# Mutating a nanobody against a LytTR family regulator

The surface this nanobody covers is a patch of helix, strand and loop that mixes charged, polar and nonpolar side chains. It belongs to a LytTR family transcriptional regulator from Plebeiobacterium sediminum, and the sequence shown may be a single domain of that protein. All structures and binding effects described here are computed, not measured.

Target: MLKIVSSNRQIEYPNLYREPVFISPSYRNGFLVNKKHKYFMLKVCDIAYFIFENKNTYAVSFDKTFYNMNKTLESIETELNPADFFRTSRNTIINKEAFDNFELYFNGKLVVKLQNNLSDNIVISRAKAAAFKCWLDK

Starting nanobody: QVQLVESGGGLVQAEGSLRLSCLVSGDIDNDYAMGWYRQAPGKQREFVARITTTGFPNYADSVRGRFTISKDNSKKTLYLQMGSLQPEDTAVYYCRLFWEDSYWGQGTQVTVSS

Predicted complex (target, then binder):
């Protein structure tokens, strides 16, 4: 199987005055996850959101399956393409492709709904509201 | 280099049906998700349907029950079977592929007359 580096990959070229930086970091494409004693490669494109709850971090697929990640949301966030994923709160990262709509909420907050009832509504703080709207509009 | 080519659009009467196809070409593996999106003039692009790498479909509420997404990995082709079409389904329909990066087709026009 041959993977081609396409124009959509983030590549910093050329950087003539900074050696040896000619290849930008690749964002993660998948996670090795565990479900019922079996291990799977969960592709990032199939992940609708990540959530921390009940002392565990989960990836939640578009098919609504929960996978325990054994990683923090902070660690996960650093590995994901920020054009595609946004840290909505301390407890949640969402995929732009899972977004359905948002409504204005009291005190400058937003209430975000994901497609297909993938999650409960997500509240975005006043402090993050502008960044979230900007991220959506990209 | 990956390319997506949509086909199957056209003019159809309300309550009619169309089947859209999206051919994936290029040197990629079969481990990708795909989707259909649409954009009517003066409106923002909206999600229509998605199929995961494992074949699980998701639909926008506005098309659930009327549209069916499917993928044939051996032919590298994504399909959208559209039934019970209404004038509000009129739009340019875009195929999207999620592999390492995101790729879009050029779109195919669907026009539903009353």
């Amino acid at each position: 199987m041959l993977k081609i580096v396409s124009s959509n990959r983030q590549i910093e070229y050329p950087n003539l005055y900074r050696e040896p930086v000619f290849i930008s970091p690749s964002y993660r494409n998948g996670f090795l996850v565990n479900k019922k004693h079996k291990y799977f490669m969960l592709k990032v494109c199939d992940i609708a959101y990540f959530i921390f709850e009940n002392k565990n971090t989960y990836a939640v697929s578009f098919d609504k399956t929960f996978y325990n990640m054994n990683k923090t949301l902070e660690s996960i966030e650093t590995e994901l393409n920020p054009a595609d994923f946004f840290r909505t709160s301390r407890n949640t990262i969402i995929n732009k492709e899972a977004f359905d709509n948002f409504e204005l909420y009291f005190n400058g907050k937003l209430v975000v709904k994901l497609q297909n009832n993938l999650s409960d509504n997500i509240v975005i703080s006043r402090a993050k509201a502008a960044a979230f709207k900007c991220w959506l509009d990209k | 280099q990956v390319q997506l080519v949509e086909s199957g659009g056209g003019l159809v009467q309300a309550e009619g049906s169309l089947r859209l196809s999206c051919l994936v070409s290029g040197d990629i593996d079969n481990d990708y998700a795909m989707g259909w999106y649409r954009q009517a003039p003066g409106k923002q692009r909206e999600f229509v349907a998605r199929i995961t790498t494992t074949g699980f479909p998701n639909y926008a509420d506005s098309v659930r029950g009327r549209f069916t997404i499917s993928k044939d990995n051996s032919k590298k082709t994504l399909y959208l079977q559209m039934g019970s079409l209404q004038p509000e389904d009129t739009a340019v329909y875009y195929c999207r592929l999620f592999w390492e990066d995101s790729y879009w087709g050029q779109g195919t026009q669907v026009t539903v007359s009353s």

Numbering runs sequentially along each chain and follows no antibody scheme. Each mutant is compared with the parent sequence, the best design up to that point. The starting nanobody has no reliably modelled position on the target.

## D101P

What does proline do in place of aspartate in the binder's CDR3?

Result: D101P is expected to reduce affinity. Proline removes a charge and restricts the backbone, but neither version docks convincingly, so no contacts explain the difference. The starting sequence remains the parent.

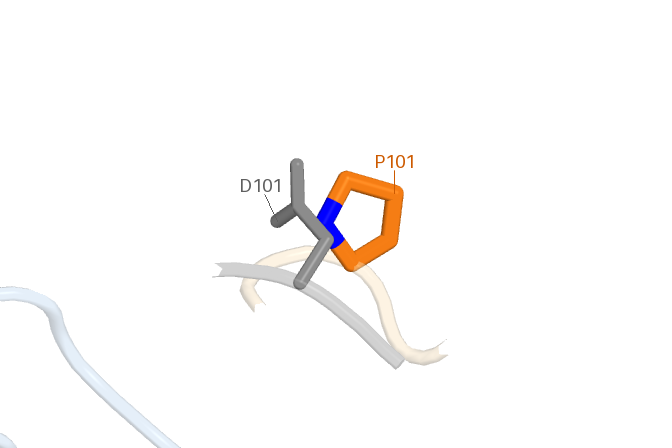
D101P with the old binder laid onto the new pose and no target residue near enough to draw; close-ups show old side chains in gray, new ones in orange and target residues in blue. Throughout, dashed lines are the polar contacts of just the one model drawn; the description keeps to bonds found in a majority of the models.

## Y59H

How does histidine compare with tyrosine at position 59 in CDR2?

Result: The predicted effect is strongly positive, and Y59H enters the parent sequence. A defined pose appears, with a backbone hydrogen bond between binder H59 and N116 in a target loop. The smaller ring may help the chains settle together, though this bond alone does not explain the preference for histidine.

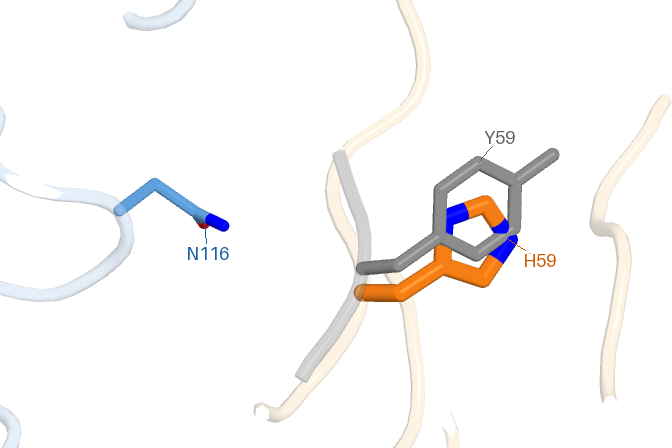
Y59H beside target N116.

## H59R

What happens with arginine at the same position?

Result: H59R is expected to be a weaker binder, so histidine stays. The backbone hydrogen bond to target N116 gives way to a glancing contact. A long, charged side chain may hold this stretch of CDR2 less suitably than a compact ring.

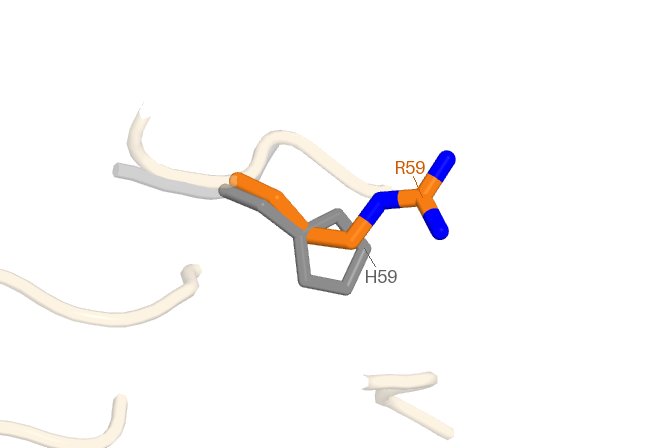
H59R, with no target residue near enough to draw.

## T52L

How does leucine fare in place of threonine at position 52 in CDR2?

Result: T52L is predicted to stabilize the complex and is carried forward. Threonine rests against target D46, while leucine reaches both D46 and F62. Nonpolar contact with that aromatic ring plausibly outweighs the accompanying loss of packing between binder R50 and target E97.

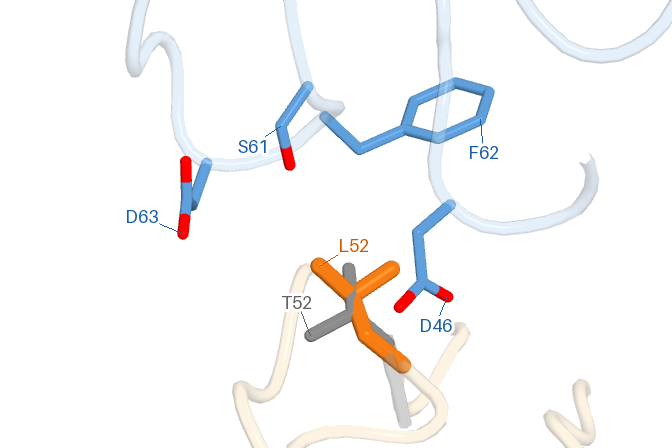
T52L with target D46, S61, F62 and D63.

## T53S

What follows from trimming the neighboring threonine to serine?

Result: T53S is expected to reduce affinity sharply and is dropped. In the parent, binder T53 packs against target K43 and D46 and hydrogen bonds to D46 through both backbone and side chain. Serine keeps the hydroxyl, yet the pose becomes uncertain, suggesting that threonine's methyl group helps fill the site or orient the bond.

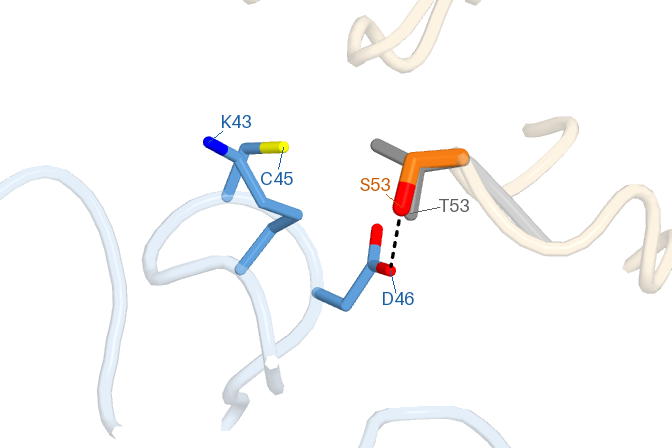
T53S with target K43, C45 and D46.

## T53Y

And what does tyrosine do there?

Result: The predicted effect is strongly negative, and T53 stays. No dependable pose replaces the parent's contacts with target K43 and D46. Tyrosine also has a hydroxyl, but carries it at the far end of a ring that is probably too bulky here.

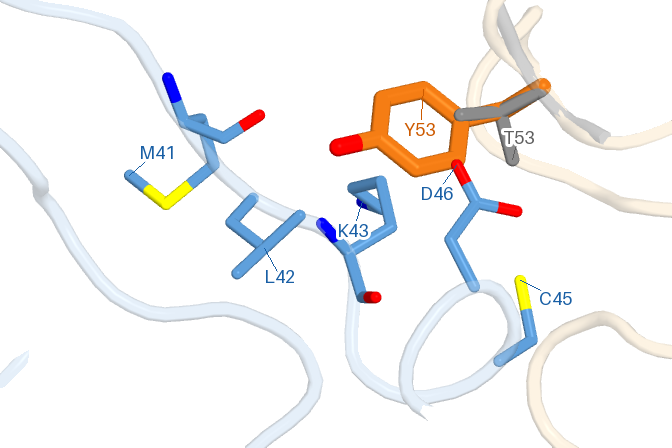
T53Y laid onto the parent's pose, with target M41, L42, K43, C45 and D46.

## A33S

What comes of adding a hydroxyl to the alanine in CDR1?

Result: A33S is expected to be a much weaker binder and is not kept. Both alanine and serine only brush target C45 and D46, so the contacts leave the drop unexplained.

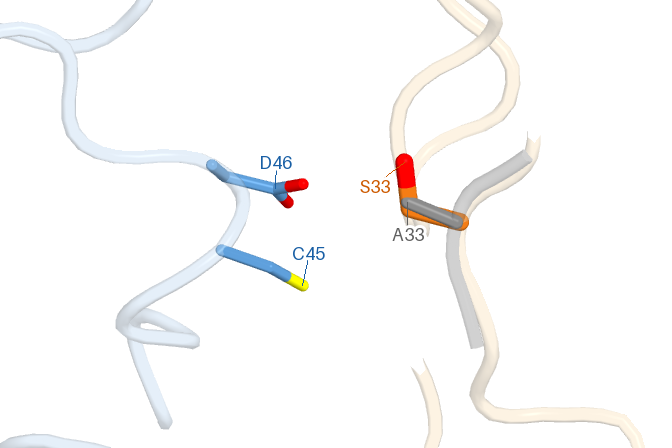
A33S with target C45 and D46.

## F56N

How does asparagine compare with phenylalanine at position 56 in CDR2?

Result: F56N is predicted to destabilize the complex severely, so phenylalanine remains. The parent's ring lies against D63 in a target loop, whereas the mutant has no trustworthy pose. Asparagine could in principle hydrogen bond to aspartate, but a broad packing surface seems to matter more.

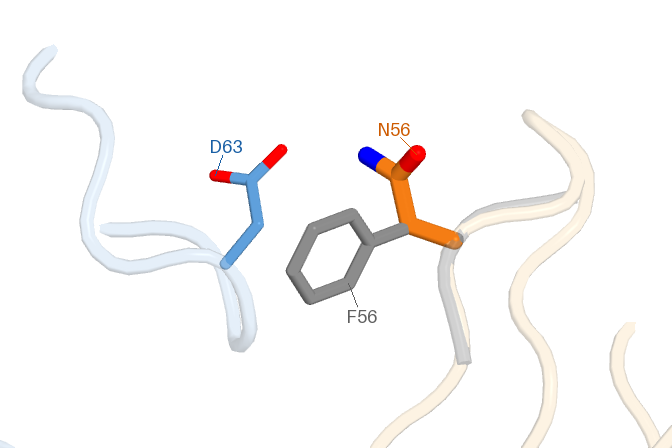
F56N laid onto the parent's pose, with target D63.

## T53V

What happens when valine, similar in shape to threonine, occupies position 53?

Result: T53V is expected to reduce affinity greatly and is set aside. Valine preserves the packing on target K43 and D46 and the backbone bond to D46, but cannot make the side-chain bond. Binder T54 gains a backbone bond to D46, while binder Y37 stops packing on target E97. Together with serine and tyrosine, this suggests that the site needs both threonine's shape and its hydroxyl.

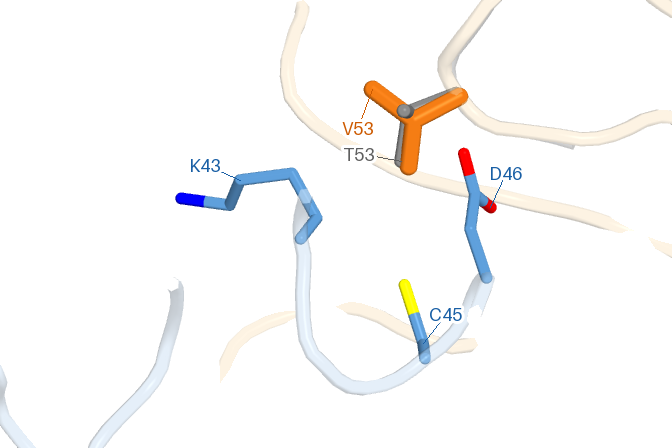
T53V with target K43, C45 and D46.

## D31S

What does serine do in place of aspartate at position 31 in CDR1?

Result: D31S is expected to enhance affinity and joins the parent sequence. Aspartate hardly reaches target K43, while serine hydrogen bonds to it. An acid might seem the natural partner for lysine, but the small neutral side chain apparently offers better geometry.

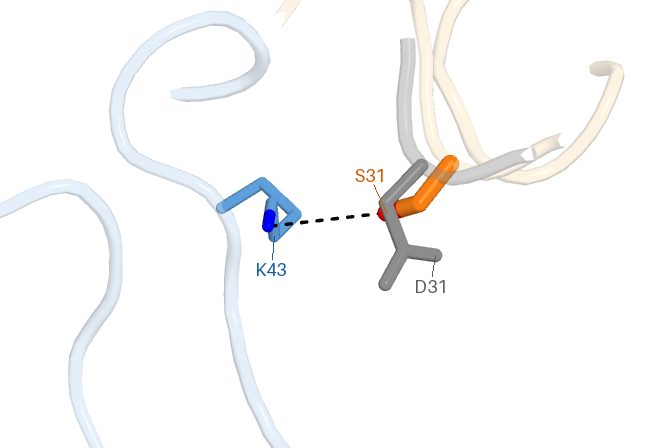
D31S beside target K43.

## N58I

How does isoleucine fare at position 58 in CDR2?

Result: The predicted effect is negative, and N58 is retained. Asparagine only grazes target F62 and N116, whereas isoleucine packs against F62. Binder L52 also gains contact with target D63, but binder Y37 loses its packing on target E97. The added bulk may shift the binder at a cost elsewhere.

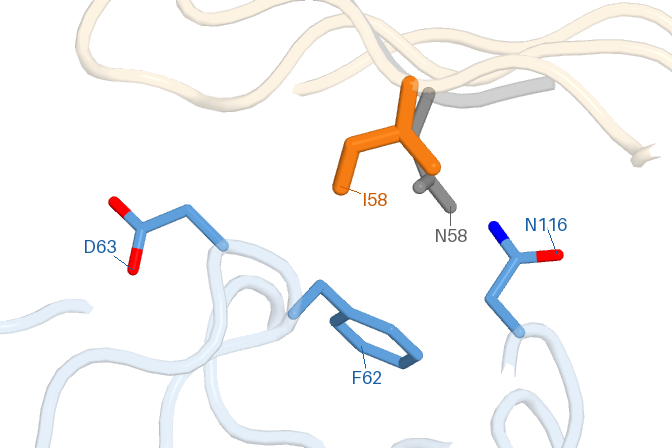
N58I with target F62, D63 and N116.

## F98V

What follows from replacing the CDR3 phenylalanine with valine?

Result: F98V is expected to be a far weaker binder and is discarded. Phenylalanine spans target C45 and E97, but valine reaches only C45. Although binder R96 gains packing on E97, binder Y37 loses its own, and binder R50 loses its salt bridge to that glutamate. The large ring probably supports this whole cluster.

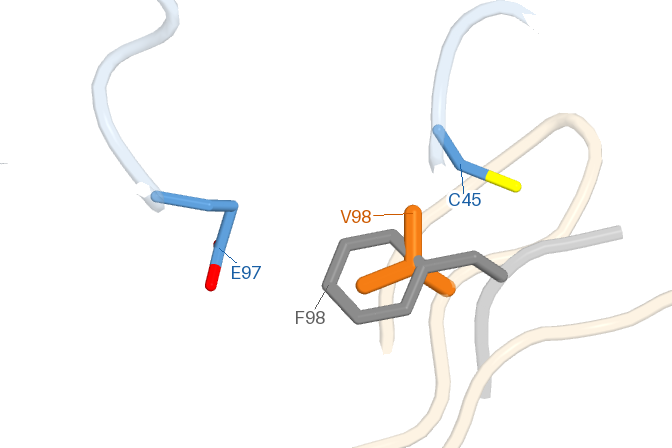
F98V with target C45 and E97.

## N58F

What does an aromatic ring do at position 58?

Result: N58F is predicted to destabilize the complex, so asparagine stays. In place of light contacts with target F62 and N116, phenylalanine packs against F62, Q115, N116 and L118. Binder R50 gains a hydrogen bond to the backbone of target C45 but loses those to Q115 and the E97 backbone, and binder F47 no longer rests on Q115. Binder D61 gains a backbone bond to Q115 while approaching the like-charged target D100. As with isoleucine, extra local packing appears to disturb more valuable contacts.

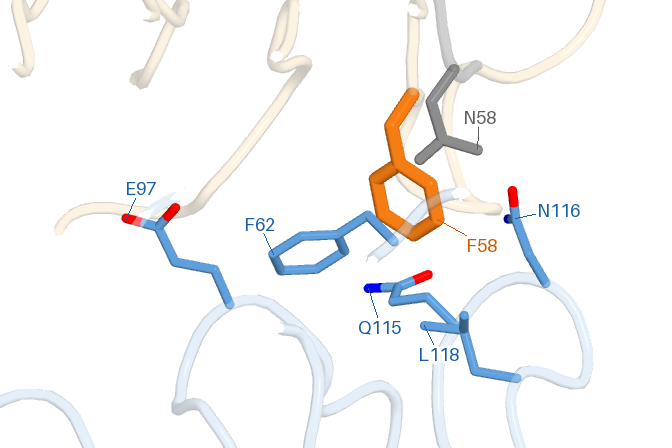
N58F with target F62, E97, Q115, N116 and L118.

## R50Q

How does glutamine compare with arginine at position 50 in CDR2?

Result: R50Q is expected to reduce affinity substantially and is not adopted. Arginine packs on target F62, forms a salt bridge with E97, and hydrogen bonds to Q115 and the E97 backbone. With glutamine, the model finds no convincing pose, probably because the shorter, neutral side chain cannot link these partners.

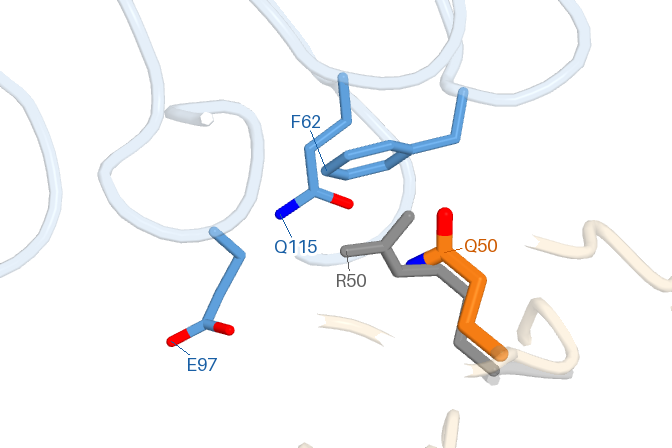
R50Q with target F62, E97 and Q115.

## Y103Q

What happens with glutamine in place of the CDR3 tyrosine?

Result: The predicted effect is strongly negative, so Y103 remains. The tyrosine makes no consistent target contact, yet the mutant's pose is unreliable. The ring might support the binder's own loop, but the interface offers no explanation.

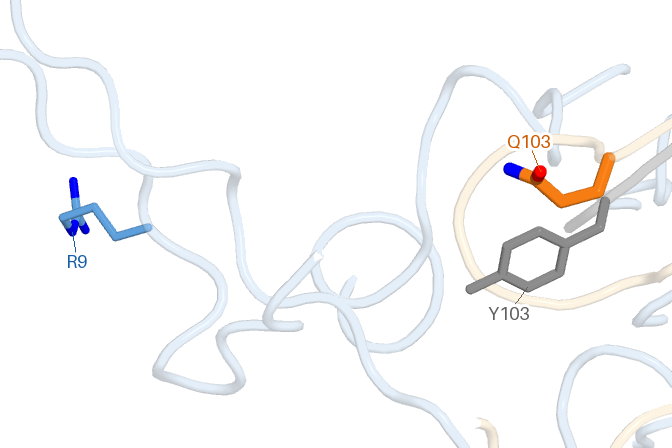
Y103Q with target R9.

## The design carrying D31S+T52L+Y59H

The best design overall is D31S+T52L+Y59H. It has a confidently modelled interface and is expected to be a much stronger binder than the starting nanobody.

Final nanobody: QVQLVESGGGLVQAEGSLRLSCLVSGDIDNSYAMGWYRQAPGKQREFVARILTTGFPNHADSVRGRFTISKDNSKKTLYLQMGSLQPEDTAVYYCRLFWEDSYWGQGTQVTVSS

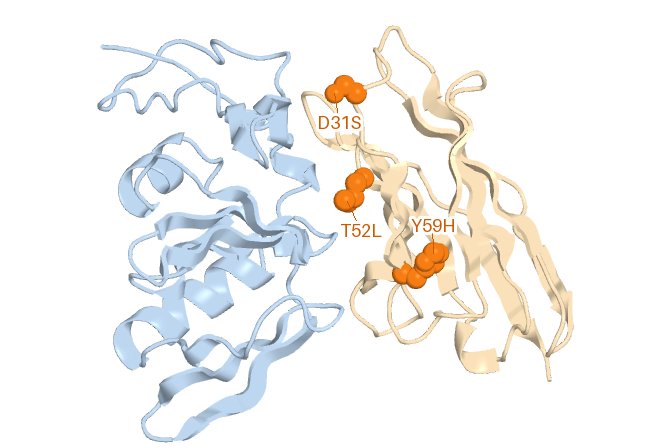
The whole final complex, with the target in pale blue, the binder in pale orange and the side chains changed from the start as orange spheres.

## What does this target want from a binder?

The predictions favor surrounding target E97 with positive charges and aromatic rings. Binder R50 and R96 supply salt bridges, F98 packs across E97 and C45, and framework Y37 adds packing and a hydrogen bond. Framework F47 rests on target Q115, which R50 also engages.

At target K43 and D46, the predictions favor small hydroxyl-bearing partners: serine at binder position 31 and specifically threonine at 53. The target's F62 and D63 suit nonpolar packing from binder L52 and F56, and histidine is the best residue tried at 59, beside target N116.

The changes to avoid, by these predictions, are shrinking F56 or F98, neutralizing R50, replacing T53 and adding hydrophobic bulk at 58. Binder A33 and Y103 are also best preserved, although they make little or no steady contact with the target.